# Shaping an antibody Fv against a small spore protein

The target was a small, acid-soluble spore protein of the H family from Paenibacillus, possibly just one domain of it. The site was a face of strands and their neighbouring loops, with helices at the edges. Every structure and effect here was predicted, and no measured binding data played a part.

Target: MDVNRAQEIVDSPKEFVVQLNNKEVWIDSVDSTTKTATVHERSGDYQASKTVRVDQLKELGEADNRM

Starting Fv: VH: EVKLQESGPSLVKPSQTLSLTCSVTGDSFPYDSWSWIRQFPGNRLEYMGFVNDEGNPHYNPSLKSRISITRDTSKNQYYLDLNSVTTEDTAVYYCANNRLRYWGQGTTVTVSS VL: DIELTQSPATLSVTPGNSVSISCRASQSLQNENGLNVLFWYQQKSHESPRLLIKYASTLQSGIPSRFSGSGSGTDFTLSINSVETEDLAVYFCQQALTKSQTFGGGTKLEIK

Numbering runs sequentially along each chain; binder residues carry VH or VL, and unlabelled residues are the target's. At the start, VH lay around Pro13, Glu15, His40 and Arg42, while VL met Asp28 and the stretch from Tyr46 to Lys50. A script chose the mutations, making each mutant from the running best.

## Serine in place of VH Tyr31, arginine in place of VH Tyr102, threonine in place of VL Ser61

The predicted consequence of these three mutations was a large loss of binding. VH Tyr31, in CDR-H1, had packed against Arg42, Asp64 and Met67; VH Tyr102, in CDR-H3, against Pro13; and VL Ser61 had hydrogen-bonded to Asp11. The mutant could not be placed reliably. Losing two aromatic rings was a plausible cause.

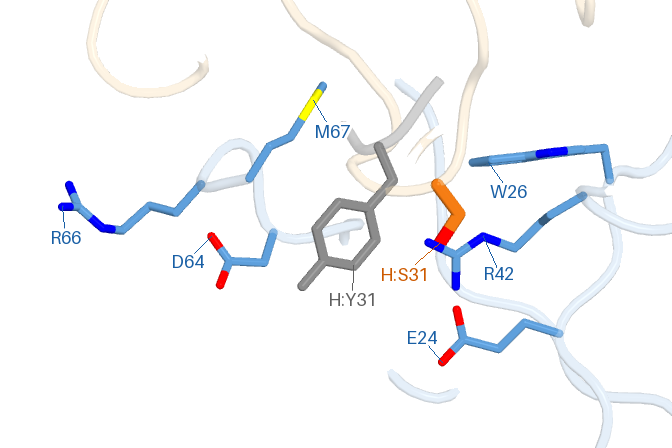
Serine in place of VH Tyr31, laid onto the earlier pose near Trp26, Arg42 and Asp64, with the old side chain gray, the new orange and target residues blue. Each close-up shows one of several predicted models, with close polar atoms joined by dashes; the text goes by what most predictions agree on, which may be fewer bonds.

## Glutamine in place of VL Glu32, tyrosine in place of VL Val37

Introducing this CDR-L1 pair was predicted to lower binding sharply. VL Glu32 had shared a backbone hydrogen bond with Gln47, and VL Val37 had rested against Tyr46. No trustworthy pose emerged. Perhaps a ring was too bulky for the valine's space.

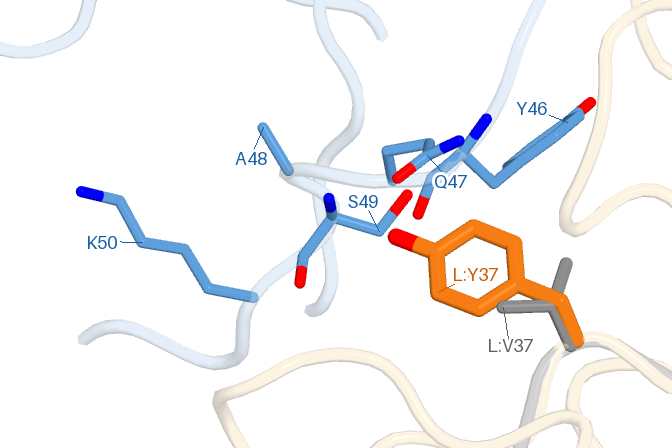
Tyrosine in place of VL Val37, laid onto the earlier pose beside Tyr46 through Lys50.

## Isoleucine in place of VH Asp32, alanine in place of VH Ser33

The binder bearing these CDR-H1 mutations was predicted to engage the target about as tightly as the running best. Isoleucine packed against Glu15, removing a clash of like charges, while VH position 33 made no lasting contact either way. VH Asn98 lost its hydrogen bond to His40, possibly cancelling any benefit. We still had the starting design.

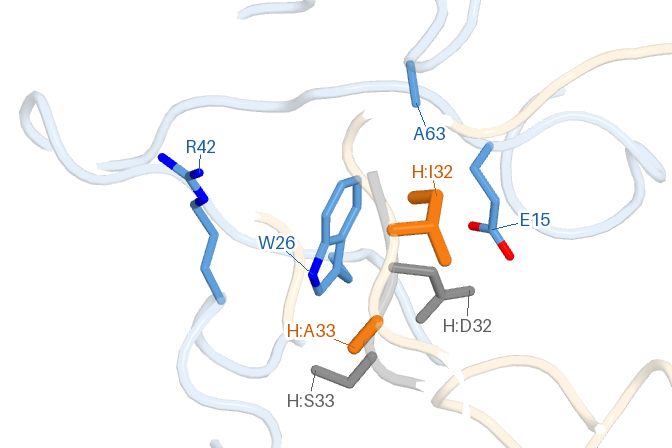
Isoleucine in place of VH Asp32 and alanine in place of VH Ser33, with Glu15, Trp26 and Arg42.

## Isoleucine in place of VL Leu35 and of VL Leu97

This double mutant came out behind the running best in predicted binding. In CDR-L1, VL Ile35 kept Lys50 but lost Ser49, and the backbone bond from VL Glu32 to Gln47 disappeared. VL position 97, in CDR-L3, only grazed the target before and after. Branching nearer the backbone may have disturbed CDR-L1.

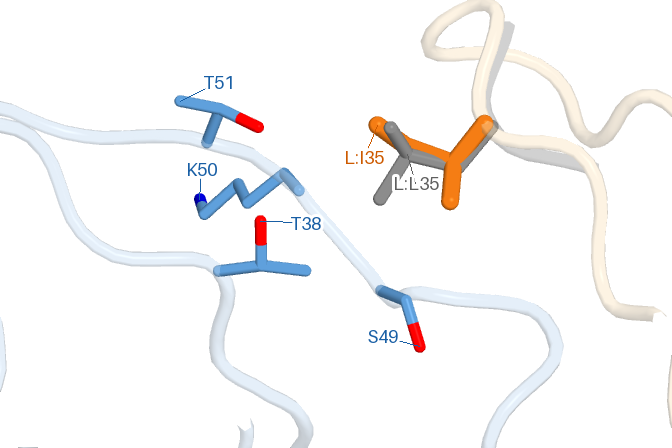
Isoleucine in place of VL Leu35, beside Ser49, Lys50 and Thr51.

## Tyrosine in place of VL Asn33 and of VL Lys54

The two tyrosines made predicted binding much weaker. VL Asn33 had hydrogen-bonded to the backbone of Ala48 and Ser49, and framework VL Lys54 to that of Asp28. The mutant's placement was uncertain. A small amide suits exposed backbone, and a large ring probably could not copy its geometry.

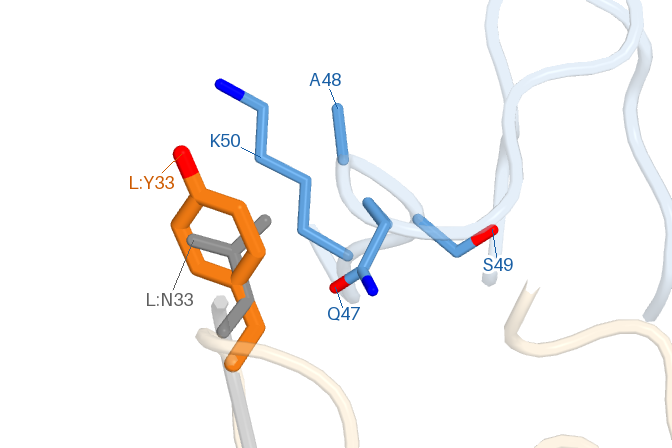
Tyrosine in place of VL Asn33, with Gln47 through Lys50.

## Leucine in place of VH Asp27 and of VH Asn97, methionine in place of VL Lys54

With these three, what we got was a large predicted improvement. In CDR-H1, VH position 27 moved from Lys14 to Pro13, a natural nonpolar partner for leucine. VH Phe29 settled against Pro13 through Glu15, and VH Asp32 no longer crowded Glu15. VL Met54 packed against Asp28 instead of hydrogen-bonding, while VH position 97, in CDR-H3, remained without steady contact. Credit could not be divided, and all three went forward.

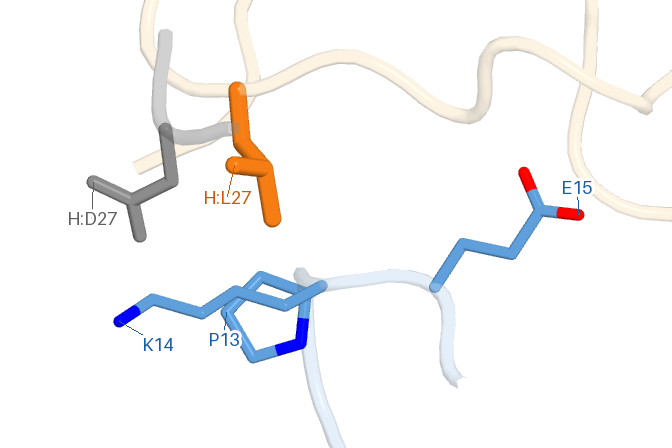
Leucine in place of VH Asp27, beside Pro13, Lys14 and Glu15.

## Glutamine in place of VL Thr58, isoleucine in place of VL Leu97

The predicted consequence here was a gain. VL Thr58, in CDR-L2, had only brushed Ser29; the longer glutamine packed against Ser29 and Thr38 and hydrogen-bonded to Thr38. VL Ile97 kept its predecessor's packing against Gln47 but lost a backbone bond. Glutamine's reach seemed the likelier help, and both mutations joined the running best.

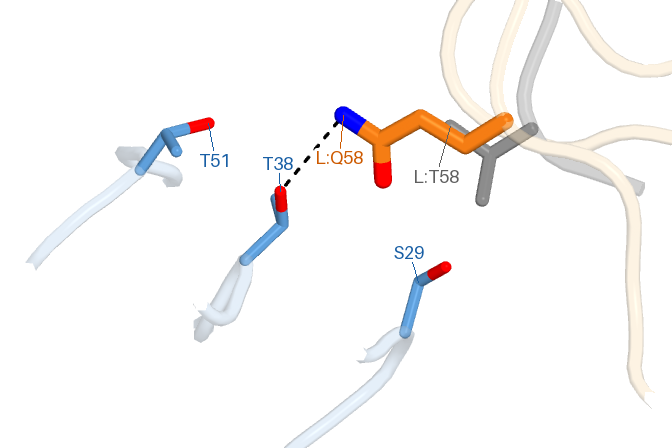
Glutamine in place of VL Thr58, with Ser29, Thr38 and Thr51.

## Aspartate in place of VH Leu27, serine in place of VH Pro30

Introducing these was expected to lower binding greatly. The restored aspartate left Pro13 for Lys14, and serine gave up the proline's packing against Glu15 and Ala63. The pose shifted, and VH Ser28 lost its backbone bonds to Pro13 and Glu15. Leucine may have been anchoring this loop.

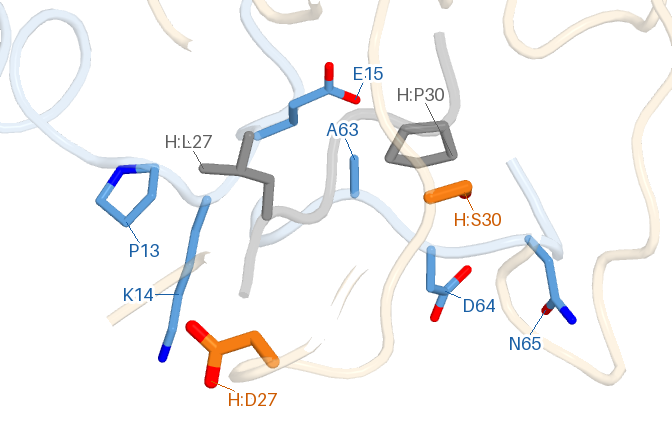
Serine in place of VH Pro30 and aspartate in place of VH Leu27, with Pro13 through Glu15 and Ala63 through Asn65.

## Asparagine in place of VH Glu54, lysine in place of VL Glu32, leucine in place of VL Phe39

This binder was modelled as engaging far less tightly than the running best. VL Phe39 had packed against Tyr46, and leucine made no steady contact. VL Lys32 kept the backbone bond to Gln47 but lost Ala48, while CDR-H2's VH Asn54 lost a marginal touch on Arg42. Tyr46 may have needed its aromatic partner.

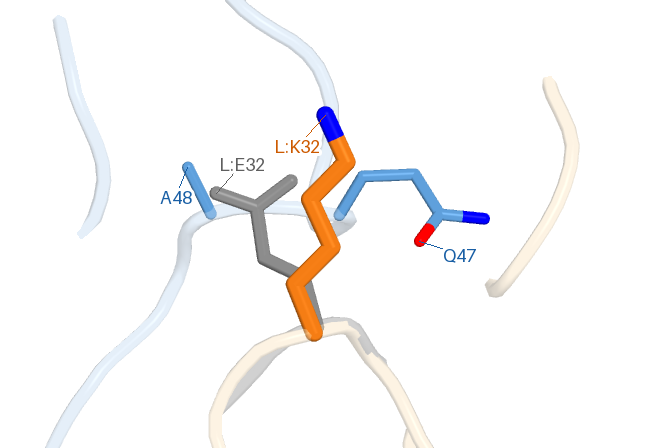
Lysine in place of VL Glu32, beside Gln47 and Ala48.

## Glutamine in place of VH Tyr31 and of VL Leu35, phenylalanine in place of VL Ala96

This mutant fell far behind in predicted binding. VH Tyr31 had by now spanned Glu15, Trp26, Ala63 and Arg66, whereas glutamine scarcely reached Glu15. VL Gln35 traded Ser49 packing for a hydrogen bond to Thr51, and CDR-L3's VL Phe96 met Tyr46 as alanine had. The missing tyrosine ring was again a suspect.

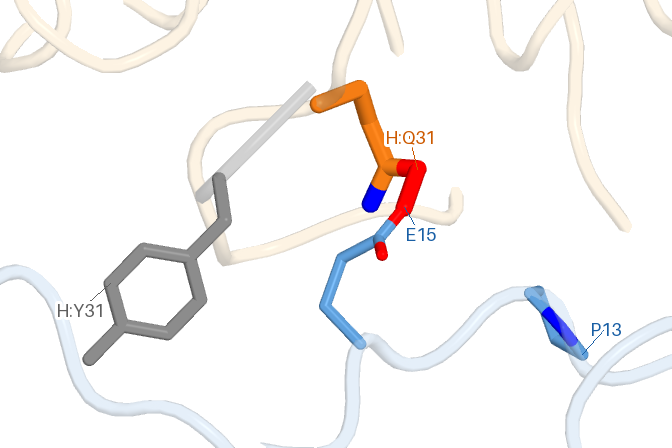
Glutamine in place of VH Tyr31, with the old binder laid onto the new pose near Pro13 and Glu15.

## Isoleucine in place of VH Ser28, asparagine in place of VH Asp32, tyrosine in place of VL Glu32

Together these made predicted binding weaker. VH Ile28 lost serine's backbone bonds to Pro13 and Glu15, and VH Asn32 lost a faint contact with Glu15. VL Tyr32 held Gln47 but not Ala48. VH Pro30 and VH Tyr31 also left Glu15, suggesting that the branched side chain displaced CDR-H1.

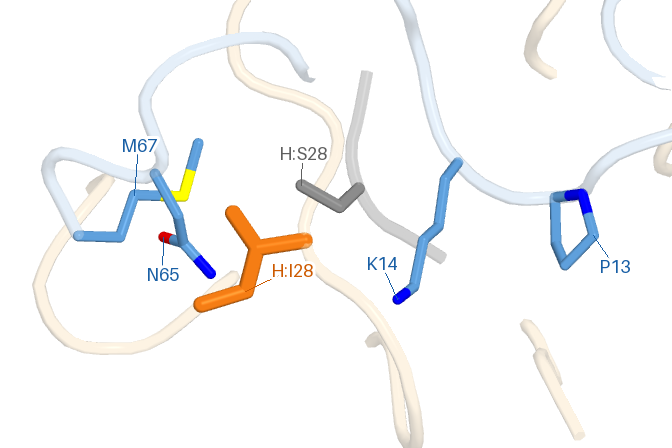
Isoleucine in place of VH Ser28, with Pro13, Lys14, Asn65 and Met67.

## Serine in place of VH Asp53, proline in place of VH Tyr102

What this pair gave us was a predicted decline. VH position 53, in CDR-H2, skimmed Arg42 either way, and proline lost the tyrosine's light contact with Asp11 through Pro13. VH Leu27 also slipped off Pro13. Such faint direct contacts explained little; proline may have bent the base of CDR-H3.

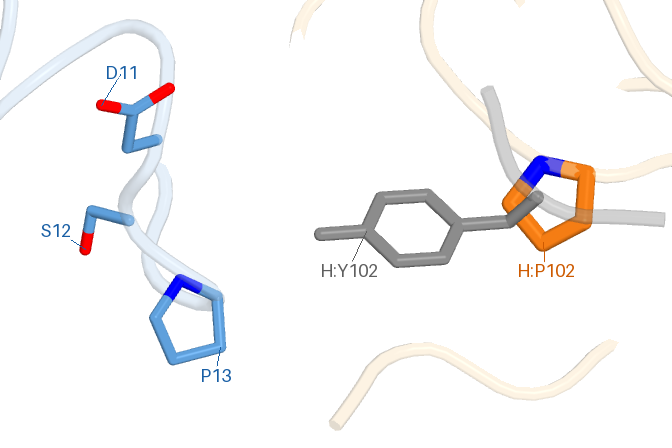
Proline in place of VH Tyr102, with Asp11, Ser12 and Pro13.

## Tyrosine in place of VH Phe50, threonine in place of VH Arg101 and of VL Glu32

The computed consequence was a large loss. VH position 50 just grazed Ser43 with either ring. In CDR-H3, threonine lost arginine's slight contacts with Val10, Asp11 and Asp28, removing a positive charge near two acids. VL Thr32 added a hydrogen bond to Gln47's backbone but lost its packing. These changes did not clearly explain so large a drop.

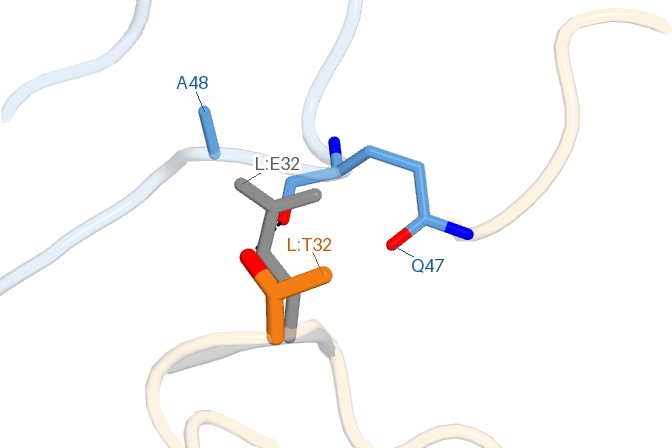
Threonine in place of VL Glu32, beside Gln47 and Ala48.

## Asparagine in place of VL Glu32, serine in place of VL Tyr55, isoleucine in place of VL Ala96

Introducing these was predicted to lower binding steeply. VL Tyr55, in CDR-L2, had hydrogen-bonded to Asp28 and Ser49 and packed against both, plus Thr38 and Tyr46. Serine hardly reached Thr38, probably the main cost. VL Asn32 kept only the backbone bond, and VL Ile96 still met Tyr46.

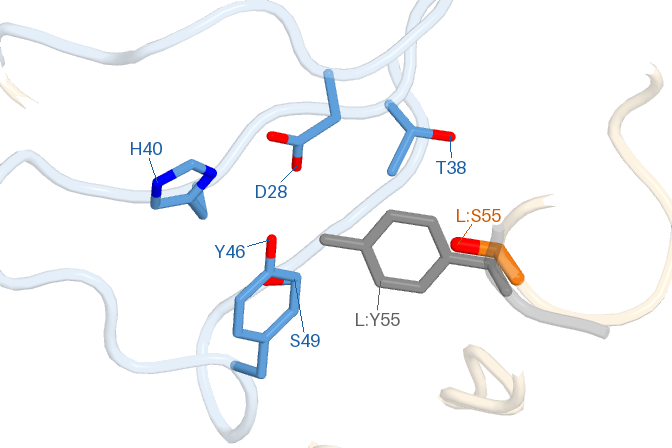
Serine in place of VL Tyr55, with Asp28, Thr38, Tyr46 and Ser49.

## Serine in place of VH Pro30, asparagine in place of VH Leu97

This binder was predicted to engage more tightly than the running best, and both mutations were kept. Neither new residue made steady contact, and the proline's packing against Glu15 and Ala63 vanished. Yet VH Val2 gained Pro13 and VH Tyr31 gained Val17, perhaps because CDR-H1 could resettle. Serine had earlier accompanied a large loss, so that loss probably owed more to removing VH Leu27.

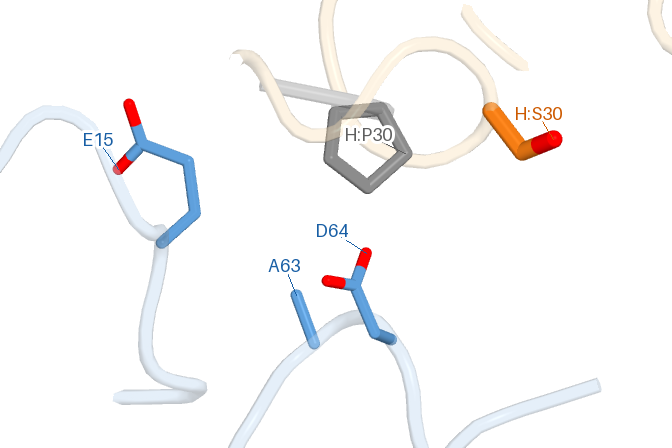
Serine in place of VH Pro30, with Glu15, Ala63 and Asp64.

## Phenylalanine in place of VH Tyr31, aspartate in place of VL Val37

This mutant came out behind in predicted binding. Phenylalanine preserved the packing against Glu15, Val17, Trp26, Arg42 and Ala63 but had no hydroxyl to bond with Glu24. Aspartate still touched Tyr46, placing a charge against its ring. Either could have been responsible.

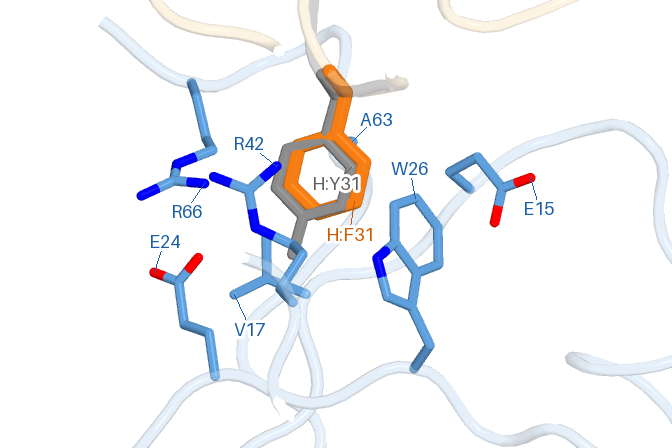
Phenylalanine in place of VH Tyr31, with Glu15, Val17, Glu24, Trp26 and Arg42.

## The resulting design and what the target favored

The overall best carried VH Leu27 and Ser30 with VL Met54, Gln58 and Ile97; VH position 97 had returned to asparagine. Its interface was confidently modelled, and its predicted binding far exceeded the start's.

Final Fv: VH: EVKLQESGPSLVKPSQTLSLTCSVTGLSFSYDSWSWIRQFPGNRLEYMGFVNDEGNPHYNPSLKSRISITRDTSKNQYYLDLNSVTTEDTAVYYCANNRLRYWGQGTTVTVSS VL: DIELTQSPATLSVTPGNSVSISCRASQSLQNENGLNVLFWYQQKSHESPRLLIMYASQLQSGIPSRFSGSGSGTDFTLSINSVETEDLAVYFCQQAITKSQTFGGGTKLEIK

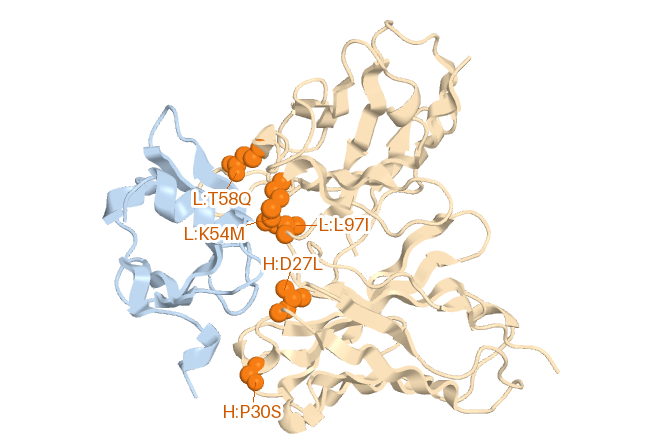
The whole final complex, with the target pale blue, the binder pale orange and side chains differing from the start as orange spheres.

Most mutations came in groups, so these preferences remain inferences. On VH, the predictions favored nonpolar cover for Pro13 from Leu27 and Tyr102, and a small polar Ser28 against Glu15. They favored tyrosine at VH position 31, its ring against Val17 and Trp26 and its hydroxyl toward Glu24. Complementary charges paired VH Arg99 with Glu15 and VH Asp53 with Arg42.

On VL, they favored Tyr55 bridging Asp28 and Ser49, and Gln58 long enough to hydrogen-bond with Ser29 and Thr38. VL Asn31 and Asn33 supplied small amides for the backbone from Tyr46 to Ser49, while VL Val37, Phe39 and Ala96 gave Tyr46 nonpolar surroundings.

The predictions argued against shrinking VH Tyr31, VL Phe39 or VL Tyr55, adding bulk at VH Ser28 or VL Asn33, and putting a ring or a charge in place of VL Val37.